User: The target is a LuxR C-terminal-related transcriptional regulator from Pseudomonadota, perhaps one domain of it. The binder is a nanobody of 118 residues.
Target sequence: LKGRQLGADDYVTKPIDFDVLGTIIAARLAHVARTDVWVRDVQLNDREVETLTWVARGKTSVEIAQILALSKRTVDFHIDNAREKLGVSTRTEAAIKAVTGRLIDP
Starting nanobody: QVQLQESGGGLVQPGGSLRLSCAASGSTDNIITTGWYRQVPGKERELVATINSDGNTYFADSARGRFTISRGNAKNTVYLQMNNLKPEDTAVYYCWSLVKSGRFYDTWGQGTQVTVSS

Co-folded model of the target and the binder:
Amino acid sequence: LKGRQLGADDYVTKPIDFDVLGTIIAARLAHVARTDVWVRDVQLNDREVETLTWVARGKTSVEIAQILALSKRTVDFHIDNAREKLGVSTRTEAAIKAVTGRLIDP
Amino acid sequence: QVQLQESGGGLVQPGGSLRLSCAASGSTDNIITTGWYRQVPGKERELVATINSDGNTYFADSARGRFTISRGNAKNTVYLQMNNLKPEDTAVYYCWSLVKSGRFYDTWGQGTQVTVSS
């Protein structure tokens, strides 16, 4: 698995490999359906779902802010809240966990 | 599905104004954000302005201060008011919407030509 991330998502020196991310998400969905407990007690609000869906699609916080007509600060706030609710350290982990837990459908 | 139809393009002198309209039809309750992109031949489309369902707006630096974006009374039409137009604003302008219907997807109009020339 070659999904290594360099620094914060908005400041990485290399772009995220979207083919690798898509493969990780697909494999995770299949595996979670058979072995892991669903994230059924986590409740993401609409803004958290919107922003995290775009994270899963590989967009930076600046790009998400432009697309959704929000400030970058607001986008980062929603991503941070989603990370806390999901109990993860990075926005990539938050996106993966949200997809595998069926909280978002990218 | 959501369909978008632009209108209001045309030829205008530098310093002039145009108002573009984007009429949405179909499942319009599912629209999250509507906006305008523009494309000069040989270049990629660039985002000009967006307006979300809460009425918040974004403008690219090239548009800020000269353009405004708004919704019509029925909320199925979005307008781009372009003032103090410059030759650099010459492009095909596309209406675009982000839609959530199960999944997120983009939909695009066919484009309207804006030409700023003396």
What does the binding site look like?

Reply: Regulators of this family typically bind DNA through a helix-turn-helix domain. The site here is mostly helical, with D46, R47, V49, E50, T53, W54, R57, Q66, I67 and L68 in helices and A69, L70 and D105 in loops. It therefore mixes greasy surface, centred on W54, I67 and L68, with charges of both signs. Residue numbers simply count along each chain, not by an antibody scheme.

In the starting model, the binder's CDR2 lies along Q66 to A69. There T50 and N52 hydrogen-bond to the target's backbone, Y58 rests on Q66 and A69, and D54 pairs with R47. Framework residue L47 also touches Q66. From CDR3, W96 meets I67, L98 meets W54 and F104 meets E50. Structures and outcomes alike are computed, with a model judging predicted interfaces; nothing here is a laboratory measurement.

User: Take F104->Y in CDR3 as the first trial. Where does the variant stand relative to the working design in binding the target?

Reply: Behind it, by prediction. F104 lies against the target's E50, but with Y104 the model settles on no reliable binding pose. The replacement keeps the ring and adds a hydroxyl, so the added polarity may be what this spot dislikes. The working design keeps F104.

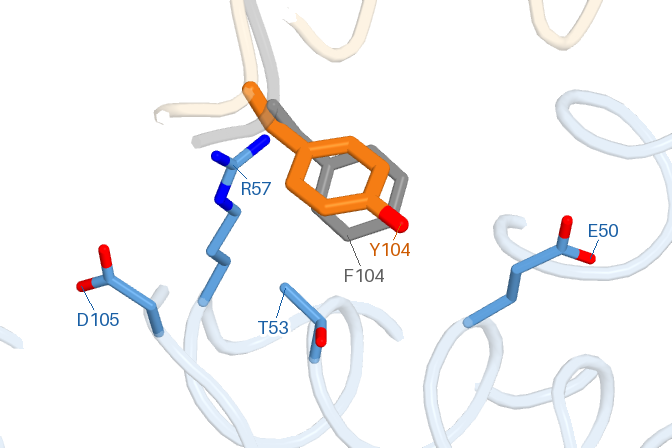
F104->Y near target residues E50, T53, R57 and D105, laid onto the earlier pose, with the old side chain gray, the new one orange and the target blue. Dashes in these pictures mark polar contacts in a single prediction; a bond that most other predictions lack is treated as absent in the text.

User: Next, two CDR2 replacements together: N52->F + Y58->N. How does binding shift, if at all?

Reply: It is predicted to shift downward. N52 hydrogen-bonds to the backbone of L68 and A69, and Y58 covers Q66 and A69. With both replaced, neither position has a trustworthy contact. F52 cannot make the side-chain hydrogen bonds of N52, and N58 is smaller and lacks an aromatic ring; either loss could matter, and the trial cannot separate them. Both originals stay.

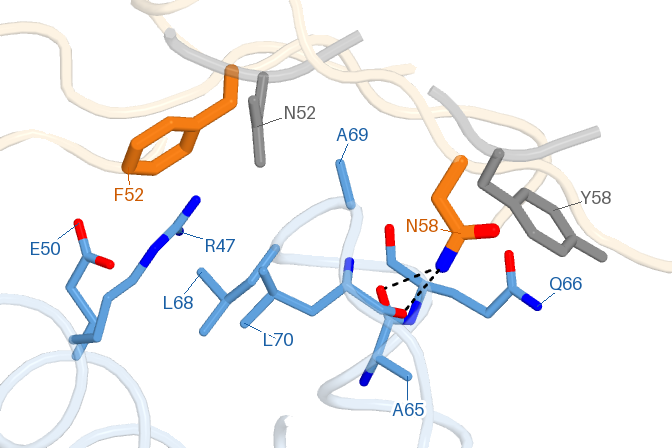
N52->F and Y58->N beside target residues R47, E50, A65, Q66, L68, A69 and L70.

User: Weaker or stronger: the binder with D106->E, in CDR3?

Reply: Stronger, the model predicts. D106 only grazes the target's W54, whereas E106 rests against it. Glutamate keeps the negative charge on a longer side chain, which probably helps it reach. N56, in CDR2, also gains contact with A69. E106 is carried forward.

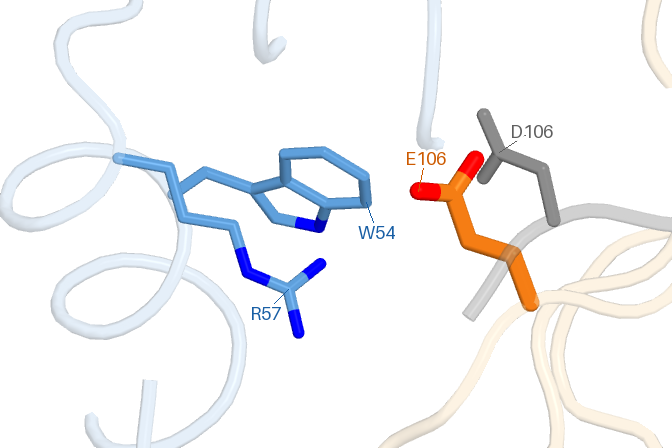
D106->E beside target residues W54 and R57.

User: Now S53->T in CDR2. Is it better or worse than the working design?

Reply: Neither; the two are predicted to bind about equally. S53 has no lasting contact with the target, and T53 finds none. Adding one methyl group at a position that is not engaged would be expected to change little. The working design keeps S53.

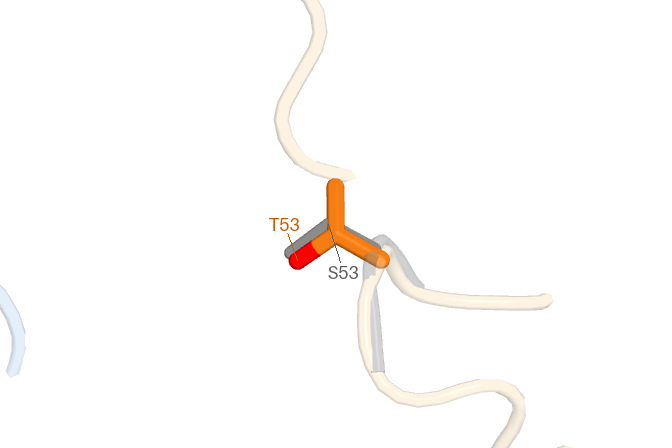
S53->T on the binder, with no target residue close enough to be drawn.

User: Back in CDR3, where does E106->F stand relative to the working design?

Reply: Far behind it, by prediction. E106 rests on W54, and phenylalanine might seem a natural partner for that tryptophan, yet the model finds no dependable pose for F106. The replacement removes a negative charge close to the target's R57, a plausible reason for the loss. E106 stays.

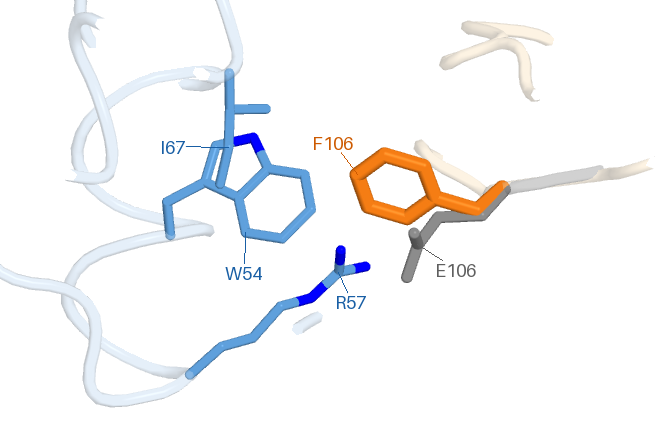
E106->F near target residues W54, R57 and I67, laid onto the earlier pose.

User: How does binding shift with T50->W in CDR2?

Reply: Sharply downward in the prediction. T50 is small, touches I67 and hydrogen-bonds through its side chain to the backbone of Q66. W50 leaves the model without a convincing pose. Tryptophan is much larger and cannot replace the threonine hydroxyl, so poor fit, the lost hydrogen bond or both may be to blame. T50 stays.

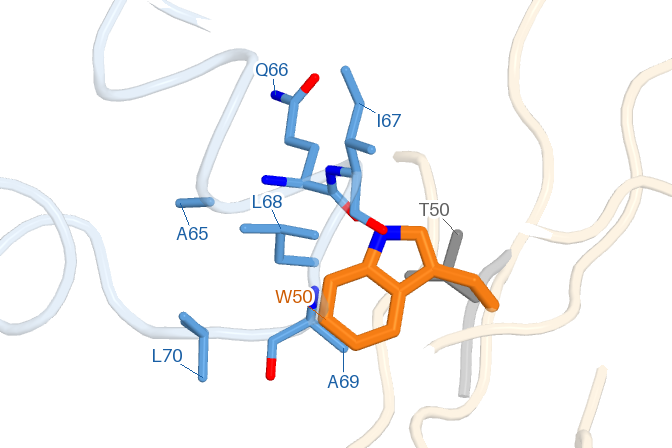
T50->W near target residues A65, Q66, I67, L68, A69 and L70, laid onto the earlier pose.

User: Weaker or stronger: the binder with T57->Q, also in CDR2?

Reply: Neither, according to the prediction. T57 has only a glancing contact with A69, and so does Q57. The longer, more polar side chain gains no new partner, which fits a position at the margin of the interface. T57 stays.

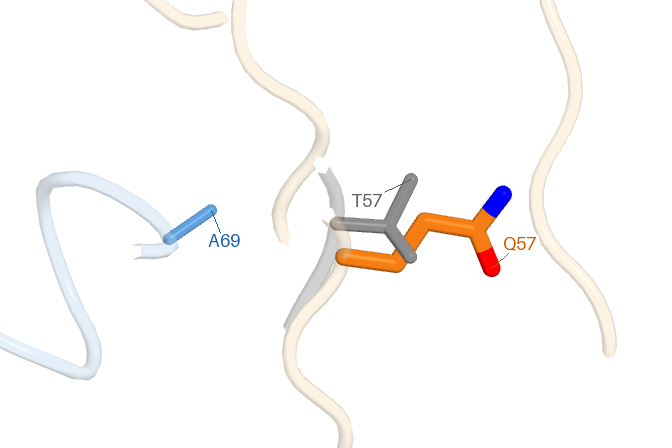
T57->Q beside target residue A69.

User: Would N56->S, its CDR2 neighbour, bind better or worse than the working design?

Reply: Far worse, by prediction. N56 touches A69, while S56 comes with no pose the model trusts. Serine is shorter, so it may reach less well, but losing one modest contact hardly explains so large a drop. The cause remains open, and N56 stays.

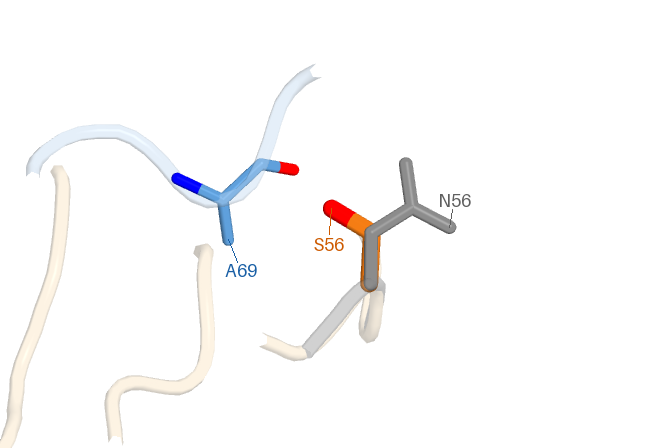
N56->S near target residue A69, laid onto the earlier pose.

User: And T57->V? Where does that stand against the working design?

Reply: Level with it, as predicted. V57 grazes A69 just as T57 does. N56 loses its contact with A69 here without a predicted penalty, so that contact alone probably does not account for the steep drop with S56. Polar or greasy, position 57 appears to matter little. T57 stays.

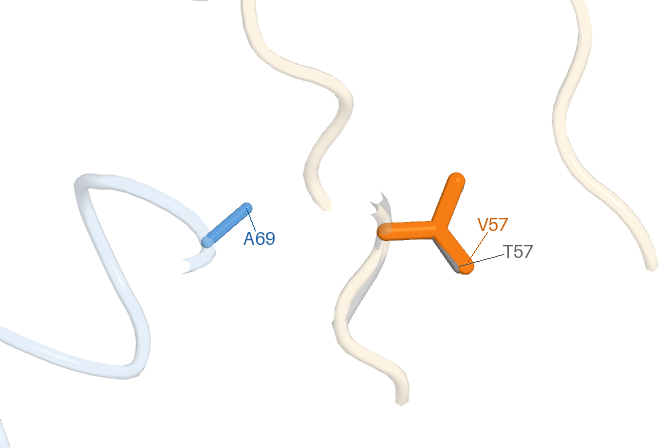
T57->V beside target residue A69, with the old binder laid onto the new pose.

User: In CDR3, how does L98->F shift binding?

Reply: Strongly upward, the model predicts. L98 rests on W54; F98 covers both W54 and L68. A larger, aromatic side chain suits this greasy patch, which likely contributes. F104 also gains contact with T53, while K100 loses its salt bridge with D46, so the predicted gain comes despite a lost charge pair. F98 is carried forward.

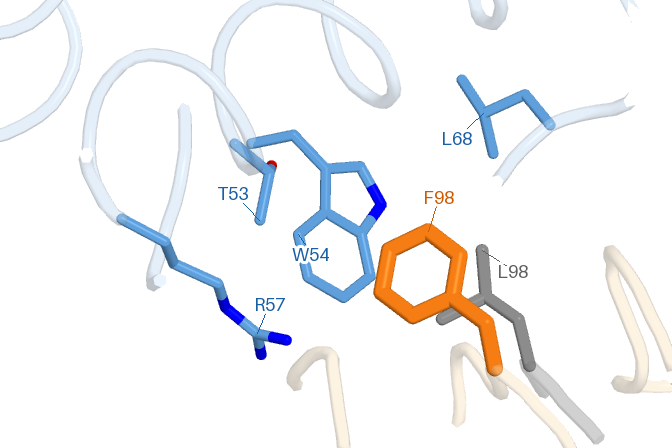
L98->F beside target residues T53, W54, R57 and L68.

User: The next trial pairs Y58->W in CDR2 with K100->R in CDR3. Weaker or stronger?

Reply: Stronger, by prediction. W58 stays on Q66, as Y58 was. K100 has no lasting partner in the working design, while R100 forms a salt bridge with D46. T33, in CDR1, also gains a side-chain hydrogen bond to the backbone of I67. The new charge pair is a plausible help, but the trial cannot divide credit between the replacements. Both are carried forward.

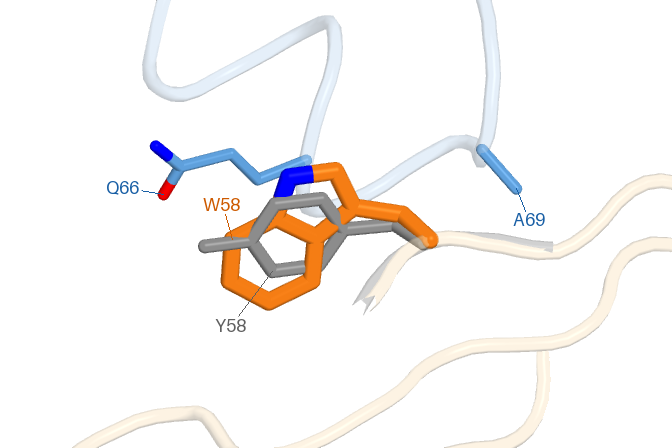
Y58->W beside target residues Q66 and A69.

User: Would T33->V in CDR1 be better or worse than the working design?

Reply: About the same, by prediction. T33 touches L68 and hydrogen-bonds to the backbone of I67. V33 keeps the first contact and loses the second. Valine is close to threonine in size, so fit at L68 may count for more here than the hydrogen bond. T33 stays.

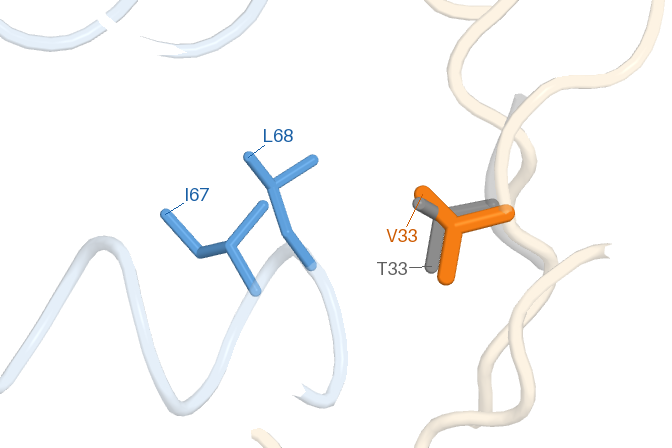
T33->V beside target residues I67 and L68.

User: Then where does T33->L stand?

Reply: Far behind the working design, the model predicts. The contacts of T33 with I67 and L68 give way to an unresolved pose for L33. Since V33 also lacks the hydroxyl and holds level, leucine's greater size is the likelier problem. T33 stays.

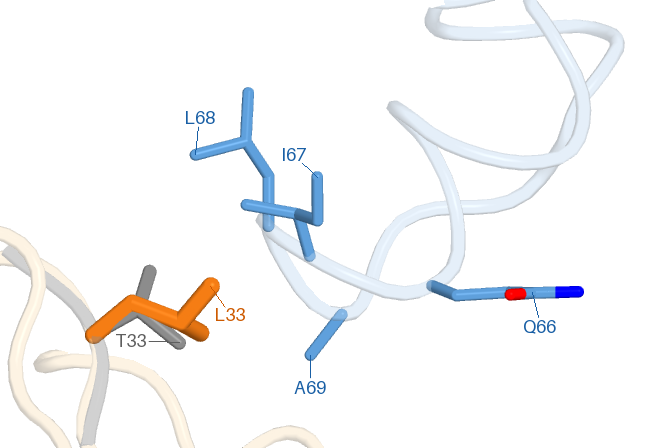
T33->L near target residues Q66, I67, L68 and A69, laid onto the earlier pose.

User: How does F104->D, in CDR3, shift binding?

Reply: Far downward, in the prediction. F104 now touches V49, E50 and T53, and D104 has no pose that can be relied on. The replacement swaps a greasy ring for a negative charge near the target's own acids, E50 and D105, so repulsion and lost greasy contact are both plausible. F104 stays.

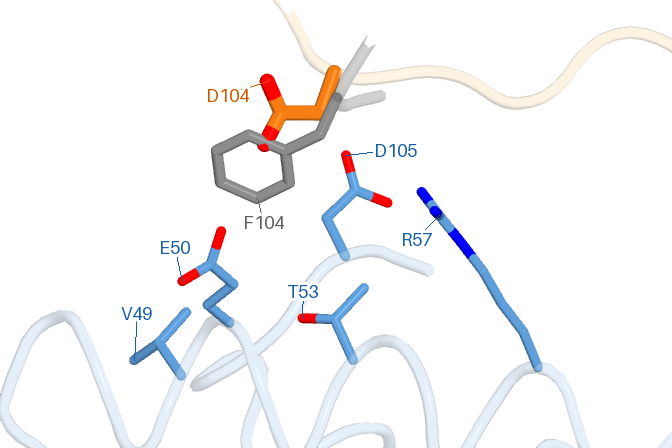
F104->D beside target residues V49, E50, T53, R57 and D105.

User: Weaker or stronger: the binder with I32->R in CDR1?

Reply: Weaker, by prediction. I32 rests on E50. R32 forms a salt bridge with E50 but also sits near R47, another positive charge, and that repulsion may offset the gain. Elsewhere, R103 pairs with D105, while T33 loses its hydrogen bond to I67 and F104 its contact with T53. I32 stays.

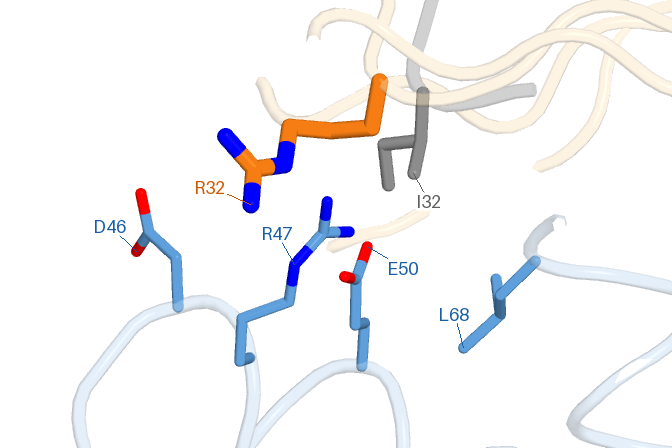
I32->R beside target residues D46, R47, E50 and L68.

User: Would R103->E in CDR3 bind better or worse than the working design?

Reply: Neither; the prediction puts them about level. R103 lies against D105, and E103 does too, despite placing two negative charges close together. That might be expected to hurt, so this contact probably carries little weight. R103 stays.

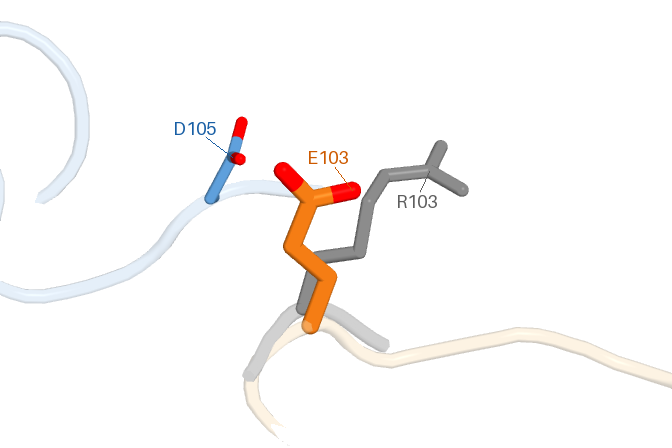
R103->E beside target residue D105.

User: Where does the CDR2 pair T50->Y + W58->E stand?

Reply: Far behind the working design, by prediction. T50 hydrogen-bonds to the backbone of Q66 and touches I67, while W58 covers Q66. Neither Y50 nor E58 has a pose worth trusting. Y50 is bulky and E58 trades an aromatic ring for a charge; either could be harmful, and the trial does not say which. Both originals stay.

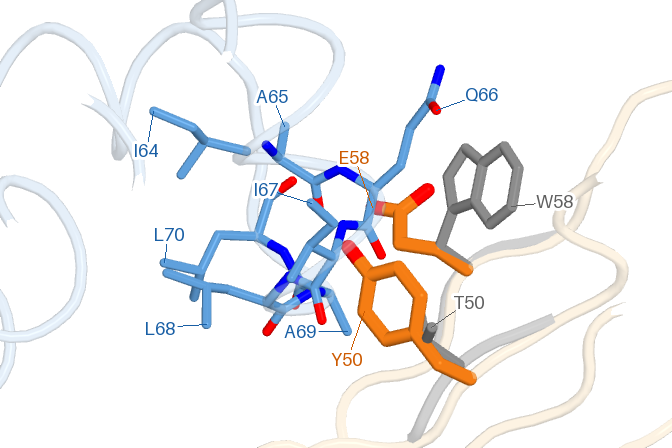
T50->Y and W58->E near target residues I64, A65, Q66, I67, L68, A69 and L70, laid onto the earlier pose.

User: And F98->Y in CDR3: how does binding shift?

Reply: Far downward, the model predicts, even though Y98 keeps contact with W54 and L68 and adds a hydrogen bond to W54. W96 loses its contact with W54. The added hydroxyl may sit poorly in greasy surroundings, but these contacts do not fully explain so large a drop. F98 stays.

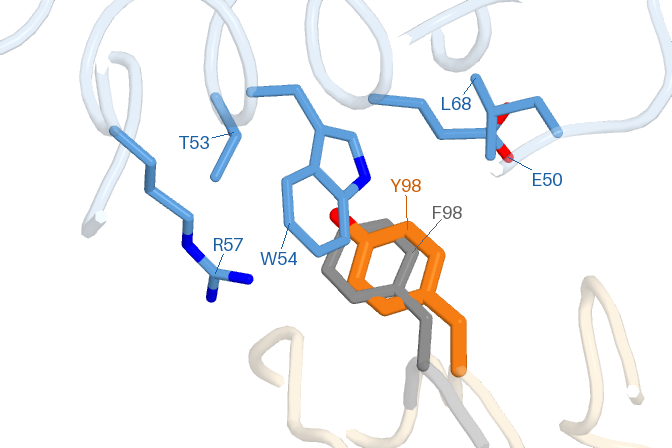
F98->Y beside target residues E50, T53, W54, R57 and L68.

User: Which design is best overall, and what is its sequence?

Reply: The best is the working design carrying D106->E, L98->F, Y58->W and K100->R, predicted to bind far better than the start. Its modelled interface is confident, and E106 now also forms a salt bridge with R57.
Final nanobody: QVQLQESGGGLVQPGGSLRLSCAASGSTDNIITTGWYRQVPGKERELVATINSDGNTWFADSARGRFTISRGNAKNTVYLQMNNLKPEDTAVYYCWSFVRSGRFYETWGQGTQVTVSS

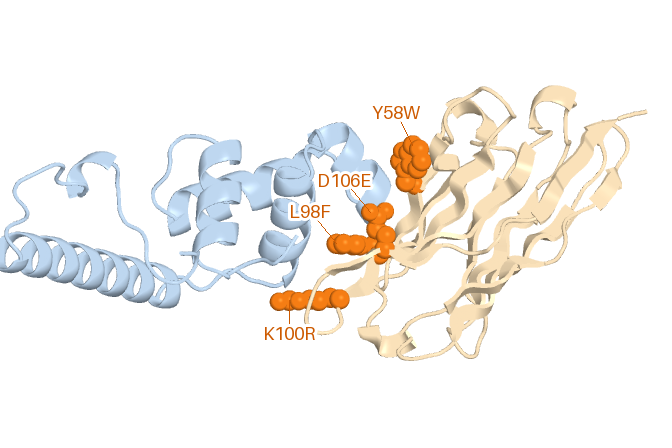
The whole final complex, with the target pale blue, the binder pale orange and the side chains that differ from the start as orange spheres.

User: So what does this target want from a binder?

Reply: The predictions favor a greasy, aromatic centre in CDR3. Position 98 wants phenylalanine against W54 and L68, ahead of leucine and far ahead of tyrosine. Position 104 also wants phenylalanine; a hydroxyl there is unfavorable, and a negative charge more so. Position 106 wants glutamate, long enough to reach W54 and charged to pair with R57; phenylalanine is a poor substitute.

Along Q66 to A69, the predictions favor close fit. Position 50 suits threonine, and tryptophan should be avoided. Position 33 accepts threonine or valine but not the larger leucine. Asparagine is the safe choice at 56, though the reason is unclear. Asparagine at 52 and an aromatic residue at 58 look favorable, but both were changed only alongside other replacements. The same doubt covers arginine at 100, whose salt bridge with D46 makes chemical sense.

At position 32, greasy isoleucine is favored over arginine, which comes too near R47. Positions 53, 57 and 103 tolerate the replacements tried, so they offer little leverage. L47, D54 and W96 also make contacts in the final model, but no trial replaces them, so their importance is untested even in prediction.